Side-chain edits in a minibinder against Anopheles non-structural maintenance of chromosomes element 1 homolog

Target sequence: MSENVSYTNVHRAFLQACSNHGTLSTSQAFNMYVAICAQHDDSHSIPSEADLASVIEAINERIYRFDQKIALVHYDPTDMDFYVFVSLQESPIDLQQNVFTAPELHFFRVLLRELALSEDHTLALIACLNLTNDTASEGMKPLAKTRAEQLLQEWEQLGYFLTLDDKCYLGPKAVVEFEKYISRNYADVVTRCCLCNVTIFYGVKCASCPQILHKDCMKKYLRRLTNCPACKTLWSVPL

Starting binder, 72 residues: GLEPLEREAKKMSKISYISYLSLFNLFEKAIREGSEEMAEDAIENFEVLFKMAGLPFDEAMKEALRAEFRAN

Predicted complex (target, then binder):
Amino acid sequence: MSENVSYTNVHRAFLQACSNHGTLSTSQAFNMYVAICAQHDDSHSIPSEADLASVIEAINERIYRFDQKIALVHYDPTDMDFYVFVSLQESPIDLQQNVFTAPELHFFRVLLRELALSEDHTLALIACLNLTNDTASEGMKPLAKTRAEQLLQEWEQLGYFLTLDDKCYLGPKAVVEFEKYISRNYADVVTRCCLCNVTIFYGVKCASCPQILHKDCMKKYLRRLTNCPACKTLWSVPL
Amino acid sequence: GLEPLEREAKKMSKISYISYLSLFNLFEKAIREGSEEMAEDAIENFEVLFKMAGLPFDEAMKEALRAEFRAN
Repeated sequence: MSENVSYTNVHRAFLQACSNHGTLSTSQAFNMYVAICAQHDDSHSIPSEADLASVIEAINERIYRFDQKIALVHYDPTDMDFYVFVSLQESPIDLQQNVFTAPELHFFRVLLRELALSEDHTLALIACLNLTNDTASEGMKPLAKTRAEQLLQEWEQLGYFLTLDDKCYLGPKAVVEFEKYISRNYADVVTRCCLCNVTIFYGVKCASCPQILHKDCMKKYLRRLTNCPACKTLWSVPL
Repeated sequence: GLEPLEREAKKMSKISYISYLSLFNLFEKAIREGSEEMAEDAIENFEVLFKMAGLPFDEAMKEALRAEFRAN
């Protein structure tokens, strides 16, 4: 039994920081952790990344019973690691009904659907904005394209989407929180990484077959083996 | 009631208010399950969230949450 690590307001402040920022890159998370420690600890101790890892582990042990966690996610489109505050409840977006209007949440769901259905799980930014026509055709209040642009920015700050080179991607939070929803509702158009058996949207493609794998999963696999786990040909794609 | 708590929470940024709603949902789950431990954890997180937002969270608000848990 380790009684050396108590659950303190440093843990709670870091948890709320994750919740308030949607996603945090690992460097952002560390900088924030250092600032939190400075506010709560006047001692000599300069926090380390190992200290942060221990804090996150303690948080997760406590919040798991509430169907929540801080997940460390490798996000393949940017090749970056993020900490993501995740609700494992059935519909995390339902908590936002008091913040976003019904037409706005409909736009969110249509965007999520079209990204899931897209072959590479991306949409041109102009195509995203044109999805506002769908709300009008459904008999809802019209959603202005300027409001849709604002929403994409707000949802990007929350971690649900990401715009790169005029394309919209599922963001790090959406990849984690909506994985089961997407795999259940769009099973015929999404694939699973055969190494982790989790739905994959972005990753590395085999040169010889259509299999896509998470970069981190394939890195671990290649420590021991040299072939594609699906088609068994020699792996030749750089990681 | 909880009107003073909600009035202060509505002063938060949109992103912080989403965190508040998540905590309130957890508190309501604590009531449904009858878990004092879960309720107290939520109250401690409310205090931290309000402090981060630069908003007051006093003992009256804390006791109002405890009273709400006990009444249900």

The site was a mostly helical surface with adjoining loops. Binder helix 2 ran from target Val99 and Leu158 past Asn20 to the loop carrying Phe66, while helix 3 faced target Arg12, Gln16, Arg62 and Arg65. All structures and binding outcomes here were computed, not measured. Each step edited the best binder so far, the incumbent.

Step 1 changed Glu44 to His, and the variant was predicted to bind far worse. The glutamate had rested against target Arg12, and with histidine the binder could not be placed reliably. Losing a negative charge beside that arginine was a plausible cause.

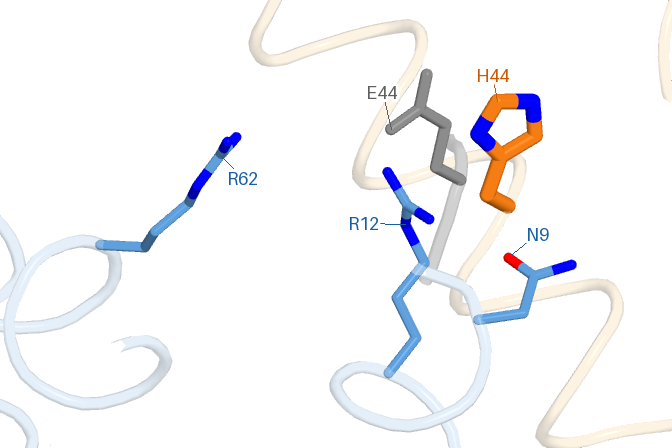
Binder Glu44 to His, with the old side chain gray, the new one orange, and target Asn9, Arg12 and Arg62 blue. Throughout, dashed lines are the polar contacts of just the one model drawn; the text follows the consensus of the predictions, so the two can differ.

Step 2 paired Glu37 to Asn with Met38 to Ile. The computed verdict on binding was much worse. Ile38 kept the contact with target Phe66 and reached Arg65, but Asn37 gave up the salt bridge to that arginine, and binder Lys14 came away from target Phe100. The lost charge pair may have mattered, though neither edit was tested alone.

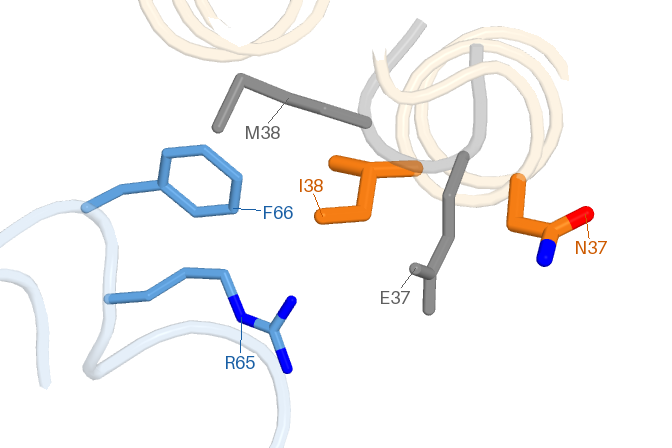
Binder Glu37 to Asn and Met38 to Ile beside target Arg65 and Phe66.

With step 3, Ile18 to Tyr, predicted binding deteriorated sharply. Isoleucine had nestled against target Val99 and Leu158, whereas tyrosine only grazed Val99. That hydrophobic patch apparently suited a compact branched side chain better than a long ring with a polar tip.

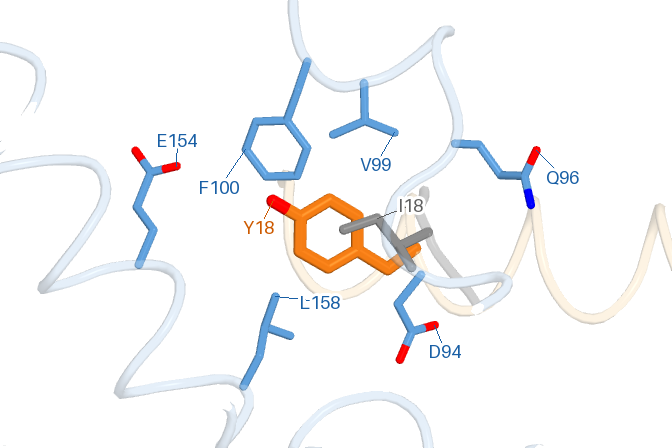
Binder Ile18 to Tyr near target Val99, Phe100, Glu154 and Leu158.

Swapped in together at step 4, Lys14 to Ala and Met38 to Tyr impaired modelled binding. Lys14 had lain against target Val99 and Phe100 and paired with Glu154, despite the like charge of Arg147 nearby. Alanine merely brushed target Val99. Tyr38 kept target Phe66 and added packing and a hydrogen bond to Arg65, which also gained a salt bridge from binder Glu33. Those gains seemingly could not repay the loss of the lysine.

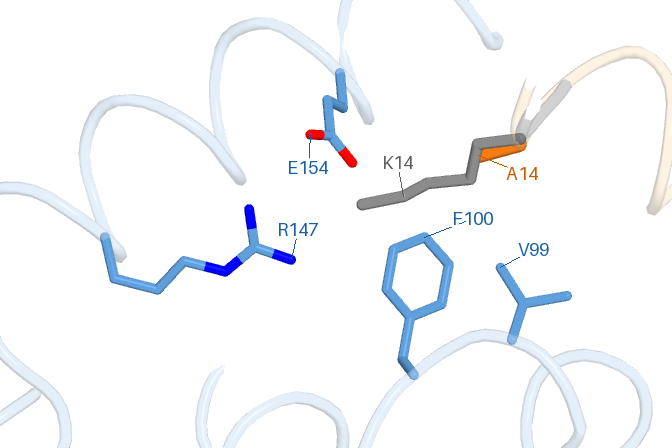
Binder Lys14 to Ala with target Val99, Phe100, Arg147 and Glu154.

The step 5 variant, Leu21 to Phe plus Met38 to Phe, was expected to bind about the same. Phe21 settled on target Asn98, which leucine had only skimmed, and Phe38 covered target Arg65 as well as Phe66. The extra packing brought no clear benefit, so the incumbent stayed.

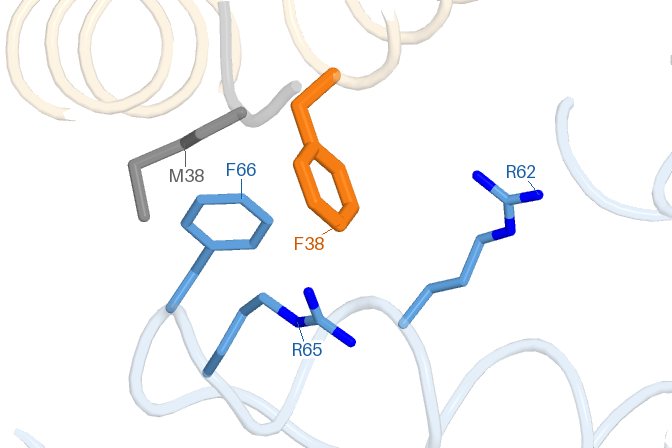
Binder Met38 to Phe beside target Arg62, Arg65 and Phe66.

For step 6, Ser19 to Leu, the binding prediction was far worse. The binder's serine had hydrogen-bonded to the target's own Ser19 and to Asn20. Leucine has no hydroxyl to do that, and it lay against target Phe66 and Gln68 with the binder docked differently.

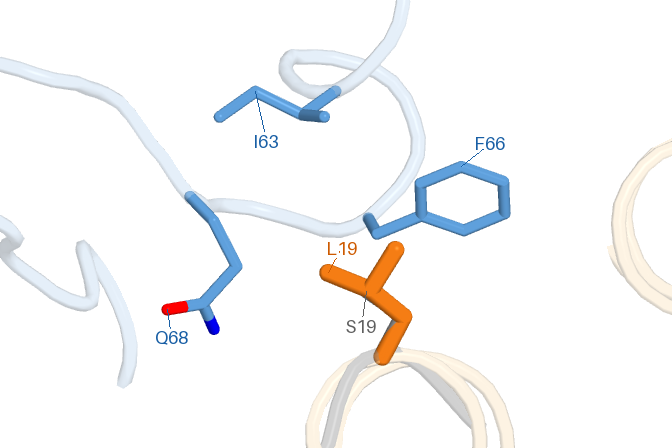
Binder Ser19 to Leu near target Ile63, Phe66 and Gln68, with the old binder laid onto the new pose.

Step 7 combined Ser19 to Met with Met52 to Arg, and computed binding fell steeply. No dependable binding mode emerged. The edits removed the serine's hydrogen bonds and put a charge where methionine had covered target Gln16 and Ala17, and either could have been responsible.

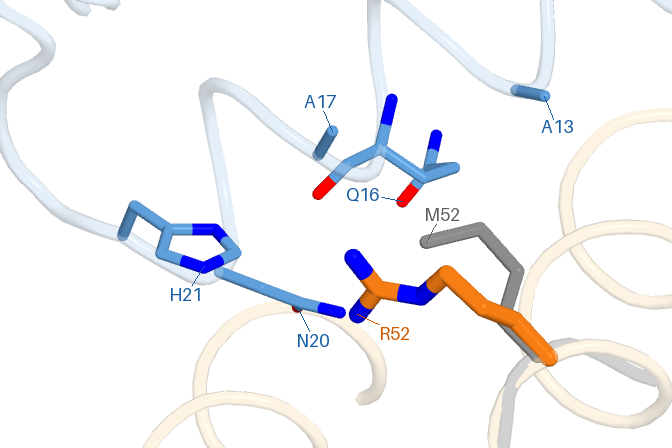
Binder Met52 to Arg near target Ala13, Gln16 and Ala17, with the variant laid onto the earlier design's pose.

Introduced at step 8, Asn25 to Val and Glu44 to Lys severely weakened predicted binding. Binder position 25 stayed marginal, grazing target Gln89 and Leu95 before and only Gln89 after. Lys44 still lay against target Arg12, now positive against positive. Repulsion was the likely problem, consistent with step 1 in suggesting a preference for an acid here.

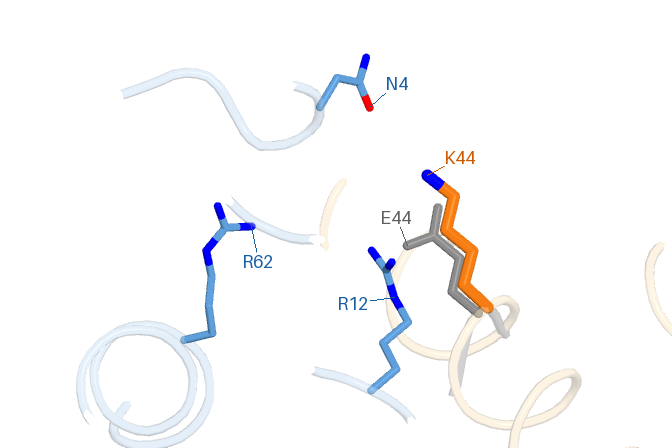
Binder Glu44 to Lys with target Asn4, Arg12 and Arg62.

The step 9 variant, Ser19 to Tyr with Ser22 to Thr, was predicted to bind much more weakly. Binder Ser22 had made only glancing contact with target Gln68, while binder Ser19 had supplied hydrogen bonds. The new complex was too uncertain to show what either replacement did.

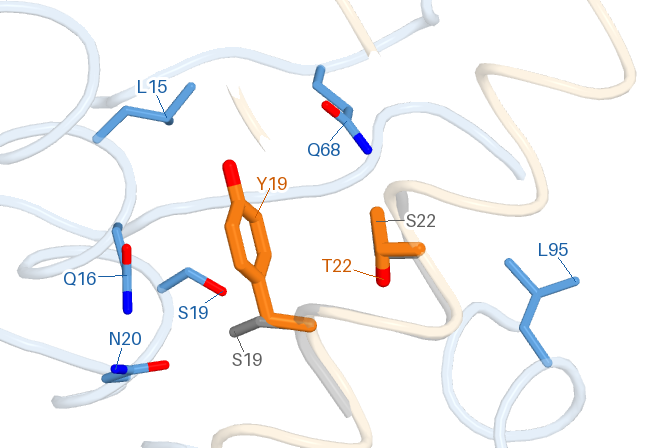
Binder Ser19 to Tyr and Ser22 to Thr near target Ser19, Asn20, Gln68 and Leu95.

Step 10 brought Asn25 to Glu and Leu49 to Phe, and the modelled verdict was far weaker binding. Leu49 had leaned on target Gln16, and Asn25 had been peripheral. A rigid ring might have crowded the glutamine, but with no trustworthy placement the cause stayed open.

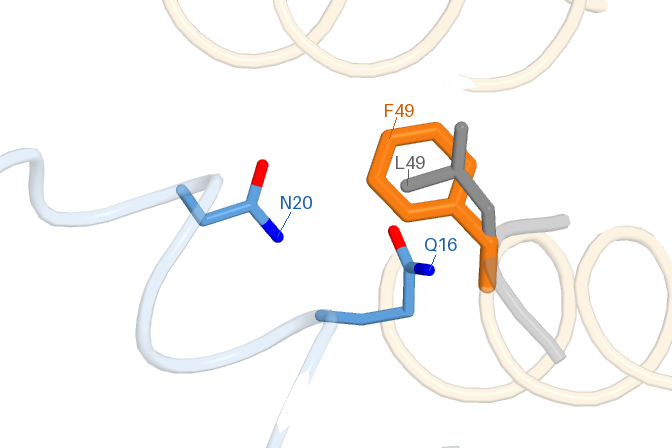
Binder Leu49 to Phe beside target Gln16 and Asn20.

With step 11, Ser19 to Tyr alone, predicted binding dropped far below the incumbent's. The binder again found no convincing position, so this edit was enough to account for step 9. In this background, a bulky ring apparently could not replace the small side chain bonded to target Ser19 and Asn20.

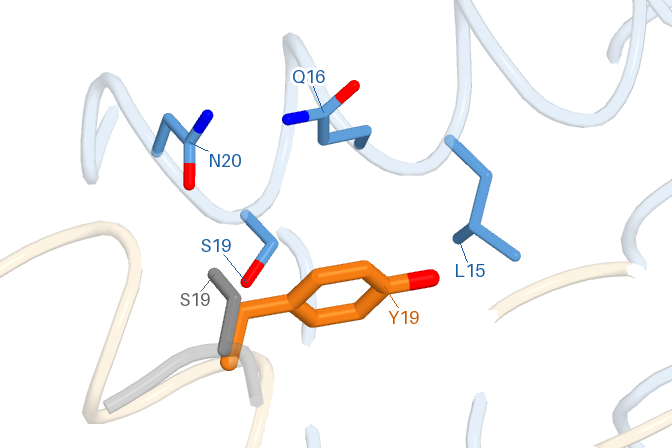
Binder Ser19 to Tyr with target Leu15, Gln16, Ser19 and Asn20.

Swapped in at step 12, Ser22 to Thr and Glu44 to Asp boosted computed binding, and both were carried forward. Threonine, larger by a methyl group, packed against target Phe85, where serine had only brushed Gln68. Asp44 stayed against target Arg12 and now formed a salt bridge with it, suggesting that the shorter acid placed its charge better. Either edit or both could have supplied the gain.

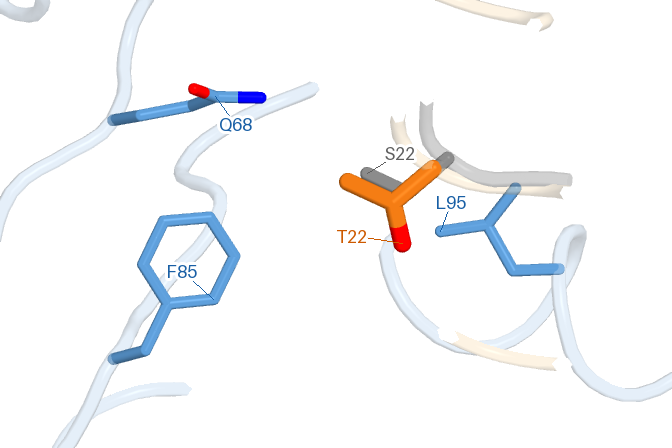
Binder Ser22 to Thr among target Gln68, Phe85 and Leu95.

The step 13 variant, Asp41 to Asn, was expected to bind far worse. Aspartate had formed a salt bridge with target Arg62 and touched Phe66, and the variant had no reliable docked arrangement. Asparagine is nearly the same size but neutral, which pointed to charge as the important feature.

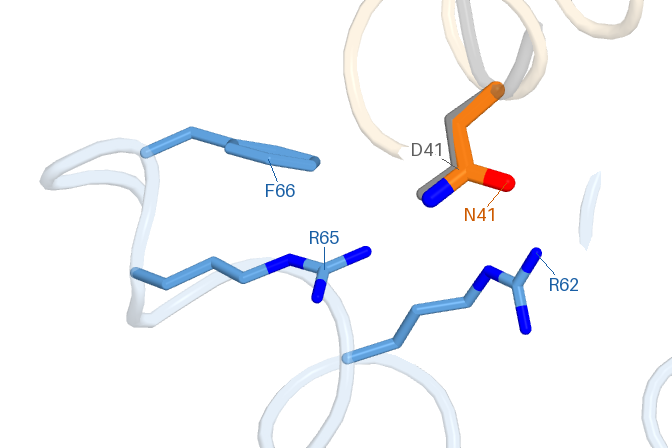
Binder Asp41 to Asn near target Arg62, Arg65 and Phe66, with the variant laid onto the earlier design's pose.

For step 14, Leu26 to Tyr with Asn45 to Tyr, the binding prediction was much poorer. Leu26 had met target Phe66, while Asn45 had lain against target Arg12 and hydrogen-bonded to Gln16. The variant's placement was uncertain, and the blame could not be assigned to either tyrosine.

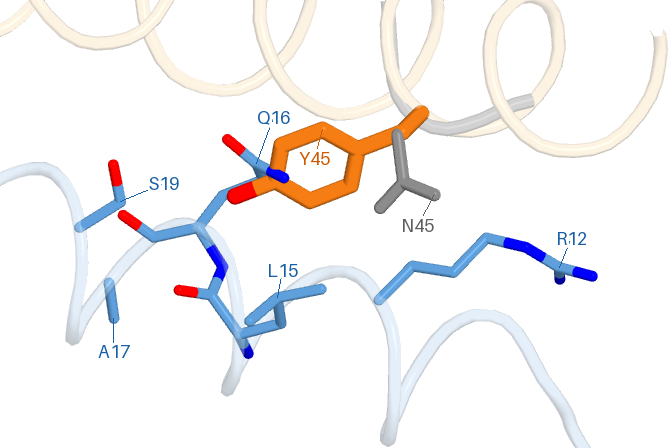
Binder Asn45 to Tyr near target Arg12, Leu15 and Gln16, with the variant laid onto the earlier design's pose.

Step 15 made Ser16 to Gln and Asn45 to Leu, and modelled binding deteriorated greatly. No credible complex formed. Binder Ser16 had hardly reached target Asn20, and leucine could not reproduce the hydrogen bond from Asn45 to target Gln16. Together with step 14, this implicated the asparagine, although it was never edited alone.

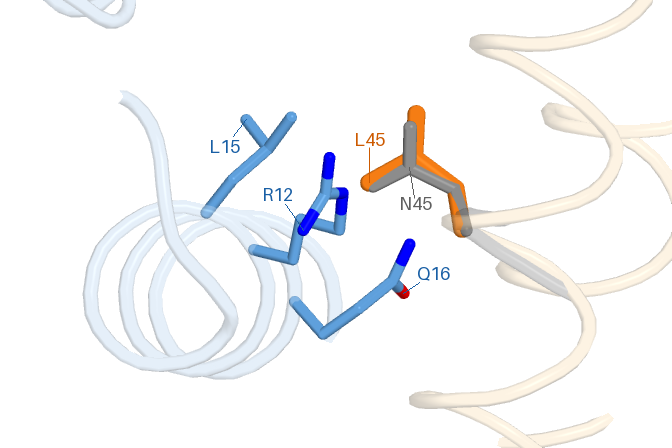
Binder Asn45 to Leu with target Arg12, Leu15 and Gln16.

Put into the incumbent at step 16, Phe46 to Met improved predicted binding and was kept. Neither side chain made a consistent contact with the target, so the contacts did not explain the result. Flexible methionine may have eased packing within the binder.

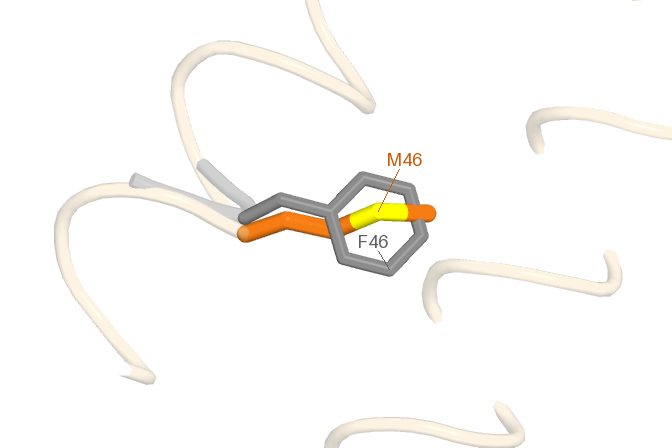
Binder Phe46 to Met, with no target residue close enough to be drawn.

The step 17 variant, Ile15 to Ser plus Leu26 to Trp, was computed to bind better and became the incumbent. Ile15 had touched target Asn20, His21 and Leu158, while serine hydrogen-bonded to the Asn20 backbone. Trp26 extended the old contact with target Phe66 to Leu15 and Ile63, a hydrophobic patch that plausibly suited its broad ring. Binder Ser19 also gained a hydrogen bond to the target Asn20 backbone, and binder Met38 reached target Arg65. Each edit's share of the gain was uncertain.

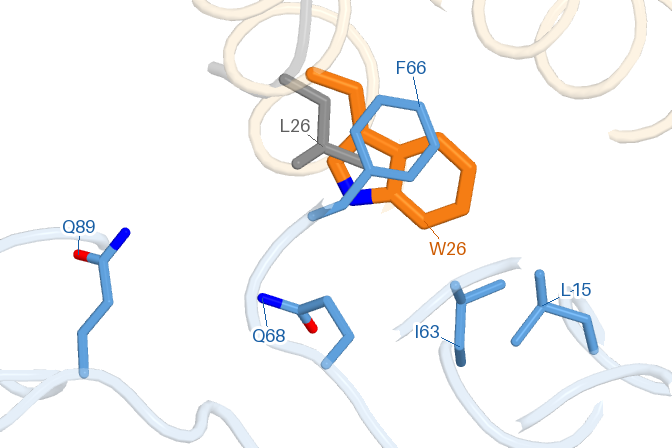
Binder Leu26 to Trp among target Leu15, Ile63 and Phe66.

For step 18, Ser15 to Ile with Ser19 to Tyr, the binding prediction was roughly steady, and the incumbent stayed. Packing replaced the serines' hydrogen bonds, with Ile15 against target Asn20 and Gln157, and Tyr19 against target Leu15, Gln16, Ser19 and Phe85. Binder Asn45 lost its hydrogen bond to target Gln16, and binder Met52 left target Ala17. The tyrosine that was so costly in step 11, also alongside Ile15, was tolerated here, presumably because of the other edits accumulated since.

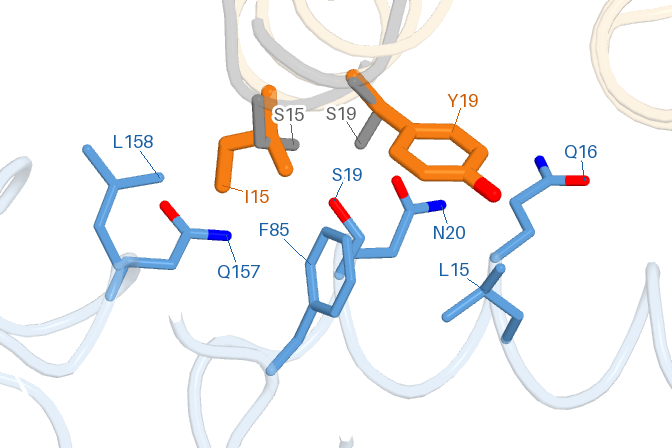
Binder Ser15 to Ile and Ser19 to Tyr near target Leu15, Gln16, Asn20, Phe85 and Gln157.

The best design overall came from step 17 and carried Ile15 to Ser, Ser22 to Thr, Leu26 to Trp, Glu44 to Asp and Phe46 to Met. It was predicted to bind far better than the start, with a confidently modelled interface.

Final binder: GLEPLEREAKKMSKSSYISYLTLFNWFEKAIREGSEEMAEDAIDNMEVLFKMAGLPFDEAMKEALRAEFRAN

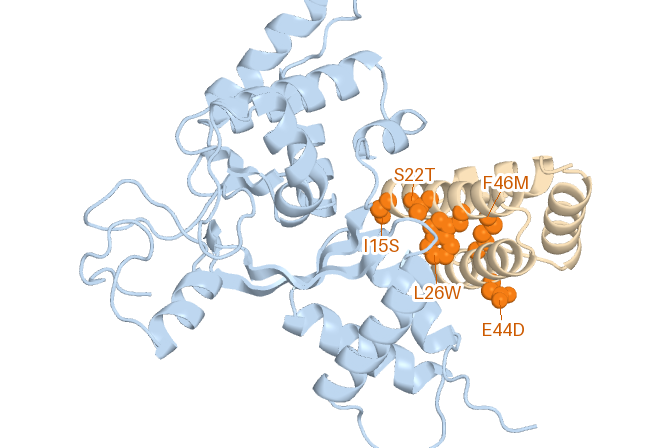
The final complex, with the target pale blue, the binder pale orange, and side chains that differ from the start as orange spheres.

On binder helix 3, the predictions favored acids facing the target's arginines: Asp44 at Arg12, Asp41 at Arg62 and Arg65, and probably Glu37 at Arg65. They also appeared to favor the amide of binder Asn45 at target Gln16, with binder Val48, Leu49 and Met52 packing nearby. Methionine was preferred to phenylalanine at binder position 46, away from the contacts.

On helix 2, the favored binder had Lys14 reaching target Glu154, branched Ile18 on target Val99 and Leu158, Thr22 on target Phe85, Trp26 in the patch around target Phe66, and Lys29 paired with target Asp67. Small hydroxyl side chains at binder positions 15 and 19 suited target Asn20, although isoleucine and tyrosine together did about as well in the final background. The predictions argued against neutralizing or reversing the acids, against tyrosine at position 18, and, less certainly, against trimming Lys14 or replacing Asn45. Larger residues at position 19 were heavily penalized in the starting binder, so their value depended on the surrounding sequence.